# Mutating an antibody Fv against a bacterial nucleotidyl transferase domain protein

The target is a bacterial polymerase nucleotidyl transferase domain-containing protein.

Target sequence: MIYTKTEILSKLSELKPVLYKEYSVKKIGLFGSYSDDSNTIDSDIDILIELEKPIGWKFFSLELYLEKIFNKKIDLVTKNALKEQIRDDILNQVDFV

Starting Fv, numbered sequentially along each chain: VH: QVQLQESGPGLVKPSETLSLTCTVSGFSRSFPYVHWVRQAPGKGLEWLGVIFPGGETEYNTPFTSRLTISVDTSKNQFSLKLSSVTAADTAVYYCARFAGYAFDHWGQGTLVTVSS VL: EIVLTQSPDFQSVTPKEKVTITCRASQSVRDILHWYQQKPDQSPKLLIKHASTLVSGIPSRFSGSGSGTDFTLTINSLEAEDAATYYCQQSYSSPATFGQGTKLEIK

Predicted complex (target, then binder):
């Protein structure tokens, strides 16, 4: 199944209360091929988050939770995990919900 | 394709600090999440710890007082330091990418021998 | 910490035969259990993730099953190249833990 940008953003918006309460997610947004509509059926969904506080092992649980919801591989990252050379470009590209 | 390579001294004296580097390449947008695992000669695999995206670390209980894991994104490197080593710390040390709850890419490993 | 106990520790097997390796967890890990193959002087290689999902590029003679506490790795029609040590591993909770290993040898 190939999701559109609008479908992904709508679903993330629906999930925000659970993401905040259960995973301390303060901000969440879409970037990468699904954000600029260059995605294929094999593309990962690239998601950027900002956490209110560290969540340790629950970070990996959050990635799996989103993978089950979208039935697609999720590339879940924080700002600090982004390659320095592209960090500002990605942050300017991100569609936050 | 993500590639991982461990490096560091092969011989460390008892009571000194073992220091290793995991160099990461082949990633495009974000650093992979790397954990450290070791294997004593002829023995099984033992998880050591991880550094999370926010900079916090989590270490296996026996190592909490001796282990330091860090990352330097400007050098594409993860570091492991294990202090006060003994012969029991002789092992092959691996860095491994953790994705989808599994270790799907491993470095070649580097043998560290603790001996006088 | 979750202890994984494999059985058997060692098995000598004839090519073309079916091999079954078990892994028992000391408490439920749901399906967050994985299987690795390790040949001498090599890094572990992921075979099966999430109990039963075959990793791309791994021969279809490998399969996995189970959930909760009891898991099985099966090799249908063993080949000579399958001589190795096999490990189960859980990452349901920290710390990640591995089984003690099962060594397969070819007769």
């Amino acid at each position: 199944m190939i999701y559109t940008k609008t479908e992904i953003l709508s679903k993330l918006s629906e999930l925000k209360p659970v993401l905040y309460k259960e995973y301390s997610v303060k901000k969440i947004g879409l970037f990468g091929s699904y954000s600029d509509d260059s995605n294929t059926i094999d593309s990962d969904i690239d998601i950027l988050i900002e956490l209110e506080k560290p969540i340790g092992w629950k970070f990996f649980s959050l990635e799996l939770y989103l993978e089950k919801i979208f039935n697609k591989k999720i590339d879940l990252v924080t700002k600090n995990a982004l390659k320095e050379q592209i960090r500002d470009d990605i942050l300017n590209q991100v569609d936050f919900v | 394709q993500v590639q991982l390579q461990e490096s560091g001294p092969g011989l460390v004296k008892p009571s000194e600090t073992l220091s290793l580097t995991c160099t990461v390449s082949g990633f495009s947008r974000s650093f992979p999440y790397v954990h450290w695992v070791r294997q004593a000669p002829g023995k099984g695999l033992e998880w050591l710890g991880v550094i999370f995206p926010g900079g916090e670390t989590e270490y296996n209980t026996p190592f909490t007082s001796r282990l330091t894991i860090s990352v330097d994104t400007s050098k594409n490197q993860f570091s492991l330091k294990l202090s006060s080593v003994t012969a029991a710390d002789t092992a092959v040390y691996y860095c491994a990418r953790f994705a989808g709850y599994a270790f799907d890419h491993w470095g070649q490993g580097t043998l560290v021998t603790v001996s006088s | 910490e979750i202890v994984l106990t494999q059985s058997p520790d060692f098995q000598s097997v004839t090519p073309k035969e079916k091999v079954t390796i078990t892994c028992r967890a000391s408490q439920s890990v749901r399906d967050i259990l994985h299987w690795y193959q390790q040949k001498p002087d090599q890094s572990p290689k992921l075979l099966i993730k999430h109990a039963s999902t075959l990793v791309s590029g791994i021969p279809s003679r490998f399969s996995g099953s189970g959930s909760g506490t009891d898991f099985t790795l099966t090799i249908n029609s063993l080949e000579a190249e399958d001589a190795a040590t096999y490990y189960c591993q859980q990452s349901y909770s920290s710390p990640a833990t591995f089984g003690q290993g099962t060594k397969l040898e070819i007769k």

All structures and outcomes described here are computed predictions and have not been verified by measurement.

## Round 1: Heavy S28R and V50T

Heavy Ser28 grazes target Lys83 and Ile86, and heavy Val50 grazes target Trp57. Calculations indicate that S28R with V50T is about neutral toward complex formation, so the starting design is kept. Arg28 remains as peripheral as the serine, and Thr50 makes no lasting contact, which probably explains the lack of effect.

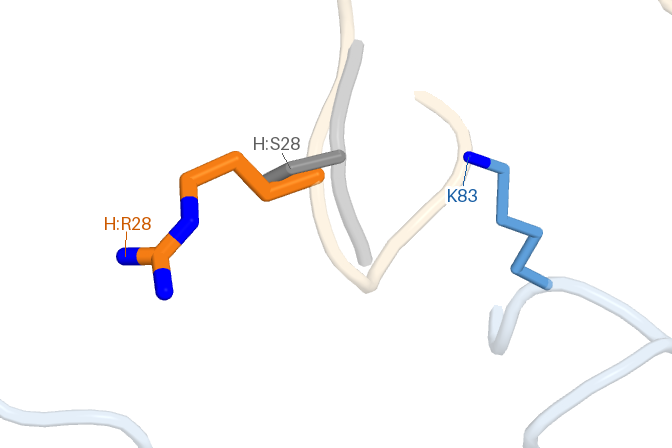
Heavy S28R beside target Lys83, with the old side chain in gray, the new one in orange and the target in blue. Dashes in these pictures mark polar contacts in a single prediction; only those that persist from model to model count as bonds in the text.

## Round 2: Heavy E58W and light S91L

Heavy Glu58 lightly touches target Trp57, to which the light Ser91 backbone hydrogen-bonds. In the double variant, predicted recognition is poorer than in the starting design, and both mutations are dropped. Both new side chains pack against Trp57 and the hydrogen bond survives, but heavy Phe98 loses contact with that ring. The added bulk may displace existing packing.

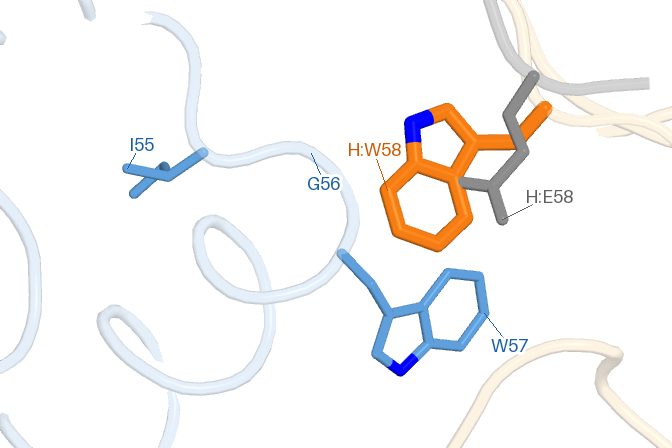
Heavy E58W with target Ile55, Gly56 and Trp57.

## Round 3: Heavy Y33L and F52W

Heavy Tyr33 rests against target Phe59, Phe60 and Ala81, and heavy Phe52 against target Gly56, Trp57 and Phe60. The variant's predicted binding falls far below that of the starting design, which is retained. No reliable pose emerges, so new contacts cannot be assigned. Removing one ring while enlarging another may spoil the fit to this aromatic patch.

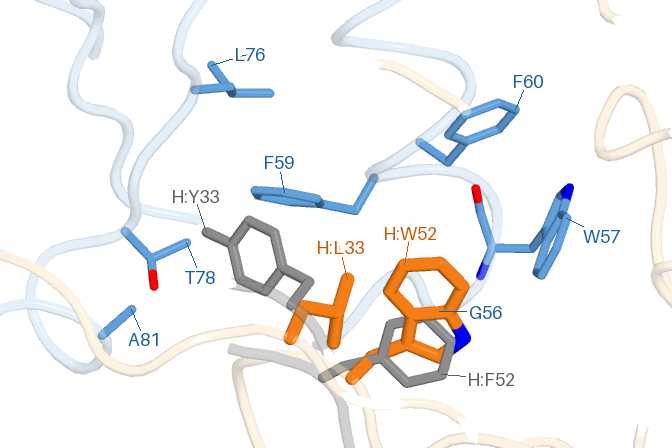
Heavy Y33L and F52W with target residues including Trp57, Phe59, Phe60 and Ala81.

## Round 4: Heavy V50Y and F98V

Heavy Val50 sits at the edge of target Trp57, while heavy Phe98 contacts target Trp57 and Phe60. Calculations indicate that V50Y with F98V disfavors complex formation, and the pair is discarded. Both new residues touch Phe60, but neither packs against Trp57. Heavy Tyr101 picks up that contact, apparently without making up for the lost phenylalanine.

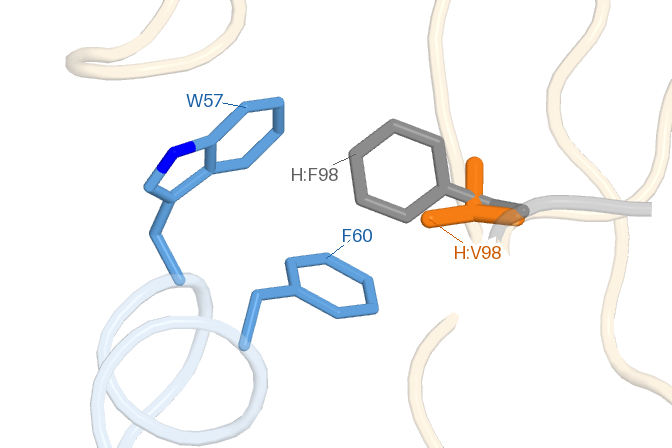
Heavy F98V with target Trp57 and Phe60.

## Round 5: Heavy Y33W and light S94F

Heavy Tyr33 spans target Phe59, Phe60 and Ala81, and light Ser94 lies against target Trp57. Modelled recognition is poorer in this variant, so the starting design stands. Phe94 still meets Trp57, but Trp33 retains only Ala81, and heavy Phe27 loses its backbone hydrogen bond to target Lys83. An indole may be too large to fit against the target phenylalanines, although either mutation could be responsible.

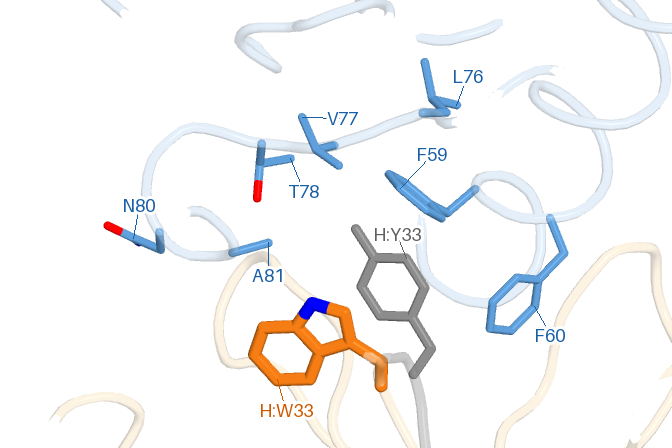
Heavy Y33W with target residues including Phe59, Phe60 and Ala81.

## Round 6: Heavy S28P and A99R

Heavy Ser28 only brushes target Lys83 and Ile86, and heavy Ala99 in CDR-H3 has no stable partner. Calculations indicate that S28P with A99R favors complex formation, making this the best design so far.

The Pro28 backbone hydrogen-bonds to Lys83. Arg99 forms salt bridges with target Asp44 and Glu63 and hydrogen-bonds to the target Ile74 backbone, though it lies against the like-charged target Lys73. Proline may stiffen CDR-H1 while arginine complements nearby acids, but their contributions are not separated.

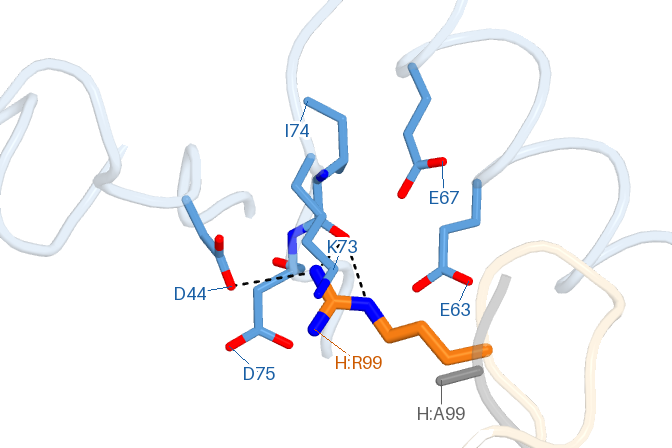
Heavy A99R with target residues including Asp44, Glu63, Lys73 and Ile74.

## Round 7: Light S91F

Light Ser91 in CDR-L3 hydrogen-bonds through its backbone to target Trp57. The S91F variant underperforms the best design so far in predicted binding and is set aside. Phe91 packs against Trp57 without the hydrogen bond, and heavy His35 loses contact with target Phe60. Together with round 2, this suggests that large side chains here crowd the site.

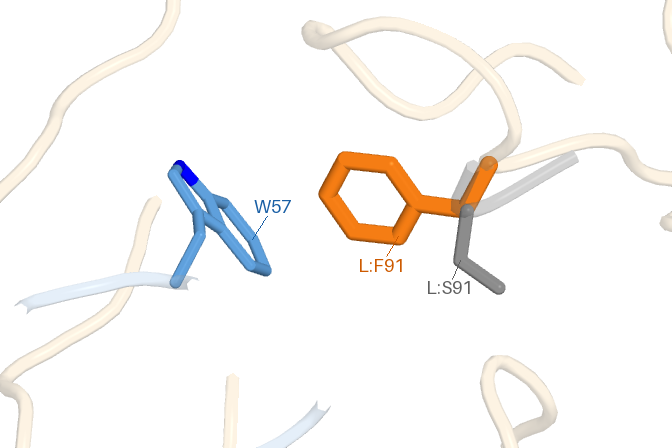
Light S91F with target Trp57.

## Round 8: Heavy R29K and H35L

Heavy Arg29 pairs with target Asp46, touches target Phe31 and Ile86, and shares a backbone hydrogen bond with target Lys83. Heavy His35 contacts target Trp57 and Phe60. The mutations are computed to be roughly neutral toward complex formation and are not adopted. Lys29 preserves the salt bridge and backbone bond. Leu35 scarcely reaches Trp57, but new contacts from heavy Tyr101 to that residue may compensate.

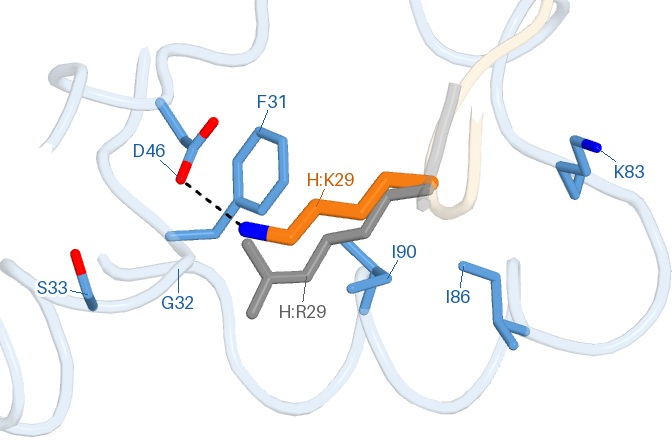
Heavy R29K with target residues including Phe31, Asp46, Lys83 and Ile86.

## Round 9: Light S94G

Light Ser94 lies against target Trp57. In the S94G variant, predicted recognition about equals that of the best design so far, and serine stays. Glycine gives up most of the contact while heavy Glu58 gains packing against Trp57, suggesting that the serine side chain is dispensable.

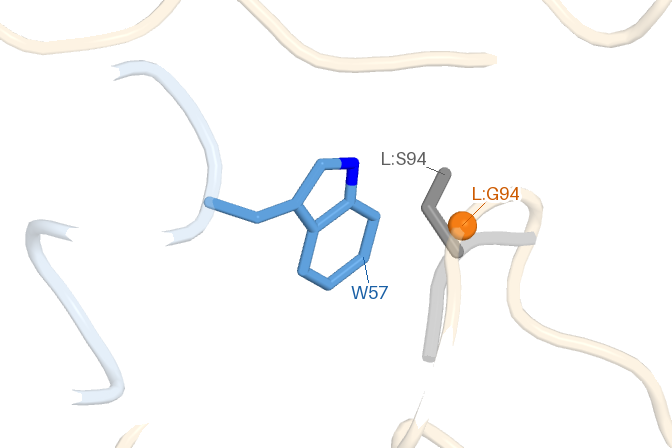
Light S94G with target Trp57.

## Round 10: Heavy Y101R and light I32Y

Heavy Tyr101 covers target Phe60, Ser61 and Leu64 and hydrogen-bonds to Ser61, while light Ile32 grazes Leu64. The variant's modelled binding parallels that of the best design so far, which is unchanged. Arg101 keeps the Phe60 contact and hydrogen bonding to Ser61. Light Tyr32 takes over packing against Leu64, possibly balancing what is lost.

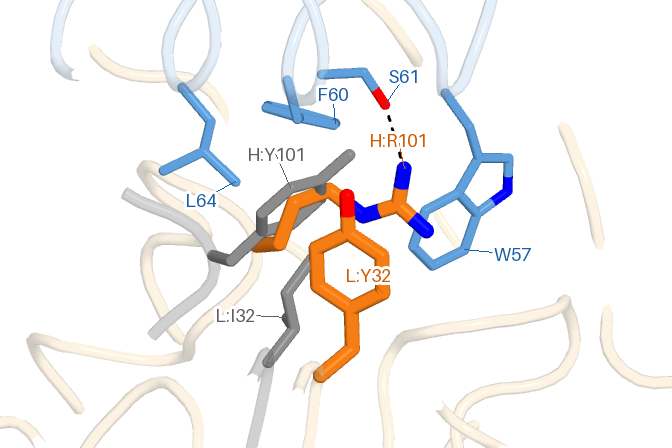
Heavy Y101R and light I32Y with target Trp57, Phe60, Ser61 and Leu64.

## Round 11: Heavy R99S and light Y92A

Heavy Arg99 engages target Asp44, Glu63, Lys73 and Ile74, whereas light Tyr92 hardly reaches target Trp57. Calculations indicate little effect on complex formation, and neither mutation is kept. Ala92 remains marginal. Ser99 gives up the salt bridges but hydrogen-bonds to Lys73, so relief of charge repulsion may offset the loss, or the bridges may contribute little.

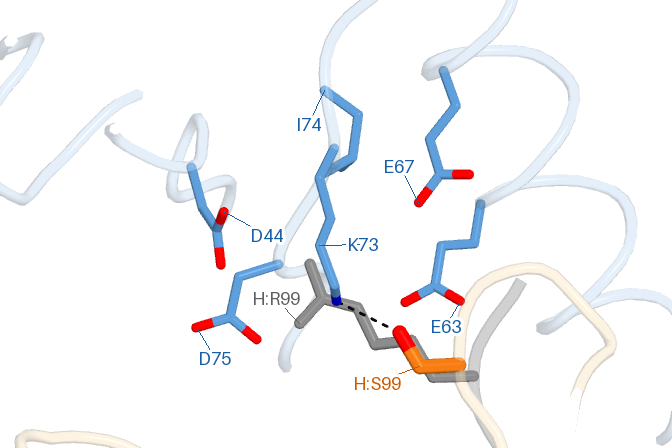
Heavy R99S with target residues including Asp44, Glu63 and Lys73.

## Round 12: Heavy R29W and G100K

Heavy Arg29 forms a salt bridge with target Asp46 and contacts target Phe31, Lys83 and Ile86. The heavy Gly100 backbone hydrogen-bonds to target Glu63. Predicted recognition is poorer than in the best design so far, and the variant is dropped.

Trp29 packs against target Phe31 and Ile90 but cannot pair with Asp46, and heavy Pro28 loses its bond to Lys83. Lys100 trades the backbone bond for salt bridges with target Glu63 and Glu67. The cost could come from lost charge at 29, added length at 100, or both.

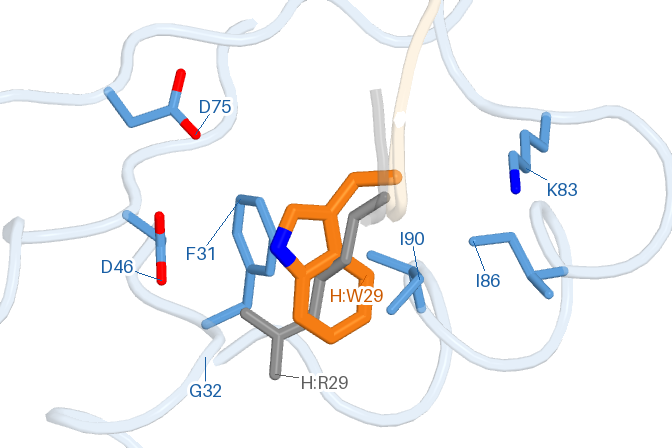
Heavy R29W with target residues including Phe31, Asp46, Lys83 and Ile90.

## Round 13: Heavy P28S and R99I

The heavy Pro28 backbone bonds to target Lys83, and heavy Arg99 reaches target Asp44, Glu63, Lys73 and Ile74. This variant underperforms the best design so far in computed binding, so Pro28 and Arg99 remain. Ser28 loses the hydrogen bond, and Ile99 only skims Lys73. Unlike arginine or serine, isoleucine offers this charged patch no polar group, though losing the proline may also matter.

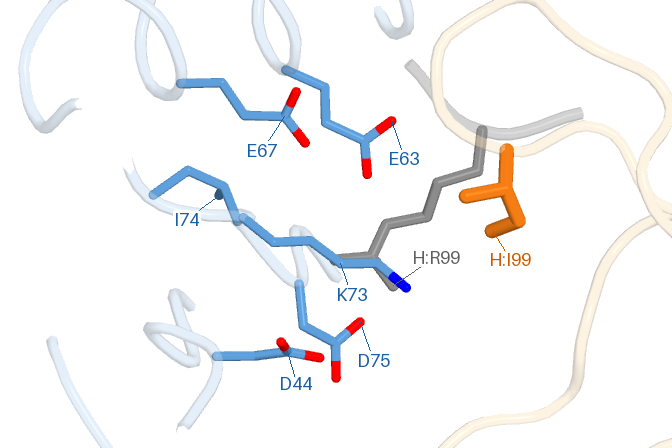
Heavy R99I with target residues including Asp44, Glu63, Lys73 and Ile74.

## Round 14: Heavy Y101L

Heavy Tyr101 lies along a target helix at Phe60, Ser61 and Leu64, hydrogen-bonding to the Ser61 side chain and backbone. Calculations indicate that Y101L favors complex formation, and it joins the best design so far. Leu101 covers the same residues without the hydrogen bonds, and light Ala96 gains contact with target Trp57. A compact nonpolar side chain probably fits this largely hydrophobic surface more closely.

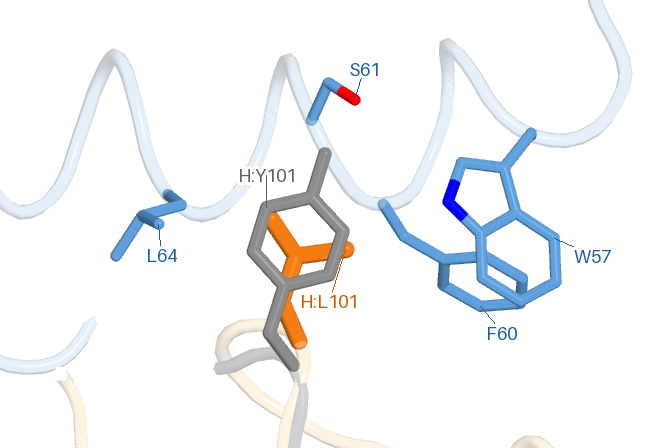
Heavy Y101L with target Trp57, Phe60, Ser61 and Leu64.

## Round 15: Light S93T

Light Ser93 makes only glancing contact with target Trp57. In the S93T variant, predicted recognition is about level with the best design so far, and the mutation is not retained. Threonine is equally peripheral, so its extra methyl group probably has little to engage.

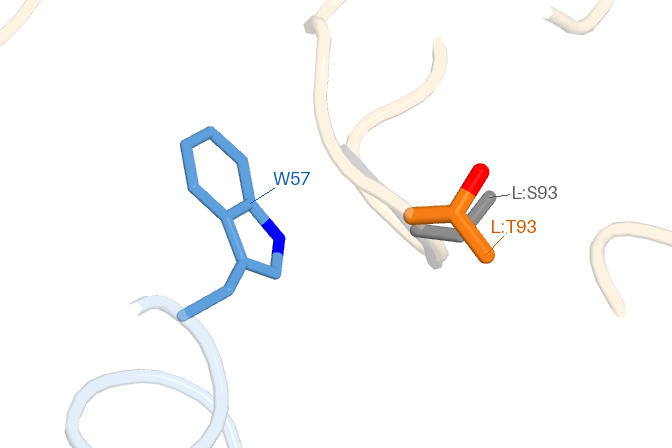
Light S93T with target Trp57.

## Round 16: Heavy Y33H and G100A

Heavy Tyr33 contacts target Phe59 and Phe60, and the heavy Gly100 backbone bonds to target Glu63. The variant outperforms the best design so far in predicted binding, and both mutations are carried forward.

His33 preserves the aromatic contacts, while Ala100 keeps the backbone bond and adds packing against target Glu63 and Leu64. Heavy Arg29 gains a salt bridge with target Asp75, although heavy Pro28 and Arg99 lose their links to target Lys83 and Asp44, respectively. The added methyl group may fill a gap and the smaller ring may fit more easily, but neither is tested alone.

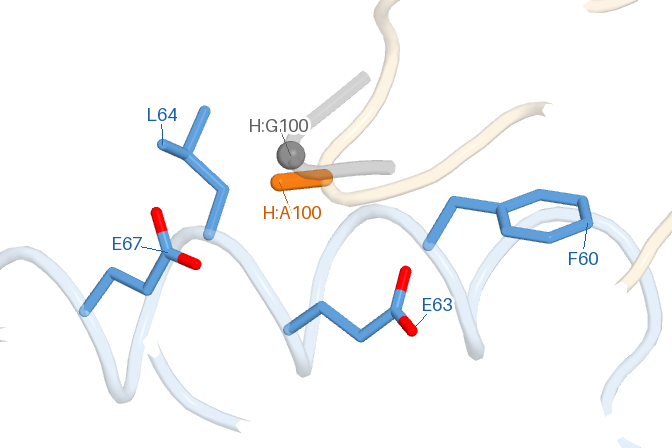
Heavy G100A with target Phe60, Glu63, Leu64 and Glu67.

## Final design and target preferences

The best design overall carries heavy S28P, Y33H, A99R, G100A and Y101L. It has a confidently modelled interface, and its predicted binding is far better than that of the starting Fv.

Final sequence: VH: QVQLQESGPGLVKPSETLSLTCTVSGFPRSFPHVHWVRQAPGKGLEWLGVIFPGGETEYNTPFTSRLTISVDTSKNQFSLKLSSVTAADTAVYYCARFRALAFDHWGQGTLVTVSS VL: EIVLTQSPDFQSVTPKEKVTITCRASQSVRDILHWYQQKPDQSPKLLIKHASTLVSGIPSRFSGSGSGTDFTLTINSLEAEDAATYYCQQSYSSPATFGQGTKLEIK

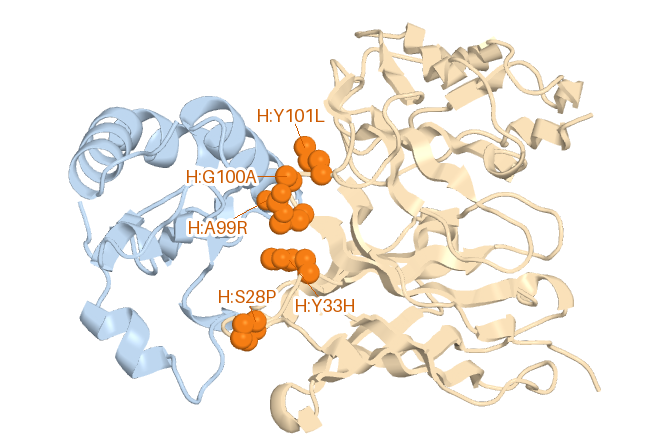
The final complex, with the target in pale blue, the binder in pale orange and side chains that differ from the start as orange spheres.

The predictions favor a close, uncrowded fit around target Trp57, Phe59, Phe60 and Leu64. This comes from phenylalanines at heavy 52 and 98, a modest ring at heavy 33, alanine at heavy 100 and a small residue at light 91. Leucine at heavy 101 is the only improvement isolated as a single mutation.

At the polar contacts, they favor a positive side chain at heavy 29 facing target Asp46 and Asp75, along with CDR-H1 backbone bonds to target Ala81 and Lys83. Proline at heavy 28 fares well in combination with arginine or serine at heavy 99.

The predictions argue against bulk at light 91. On the less direct evidence of paired mutations, they also disfavor tryptophan at heavy 29, 33, 52 or 58, loss of the ring at heavy 33 or 98, isoleucine at heavy 99 and lysine at heavy 100.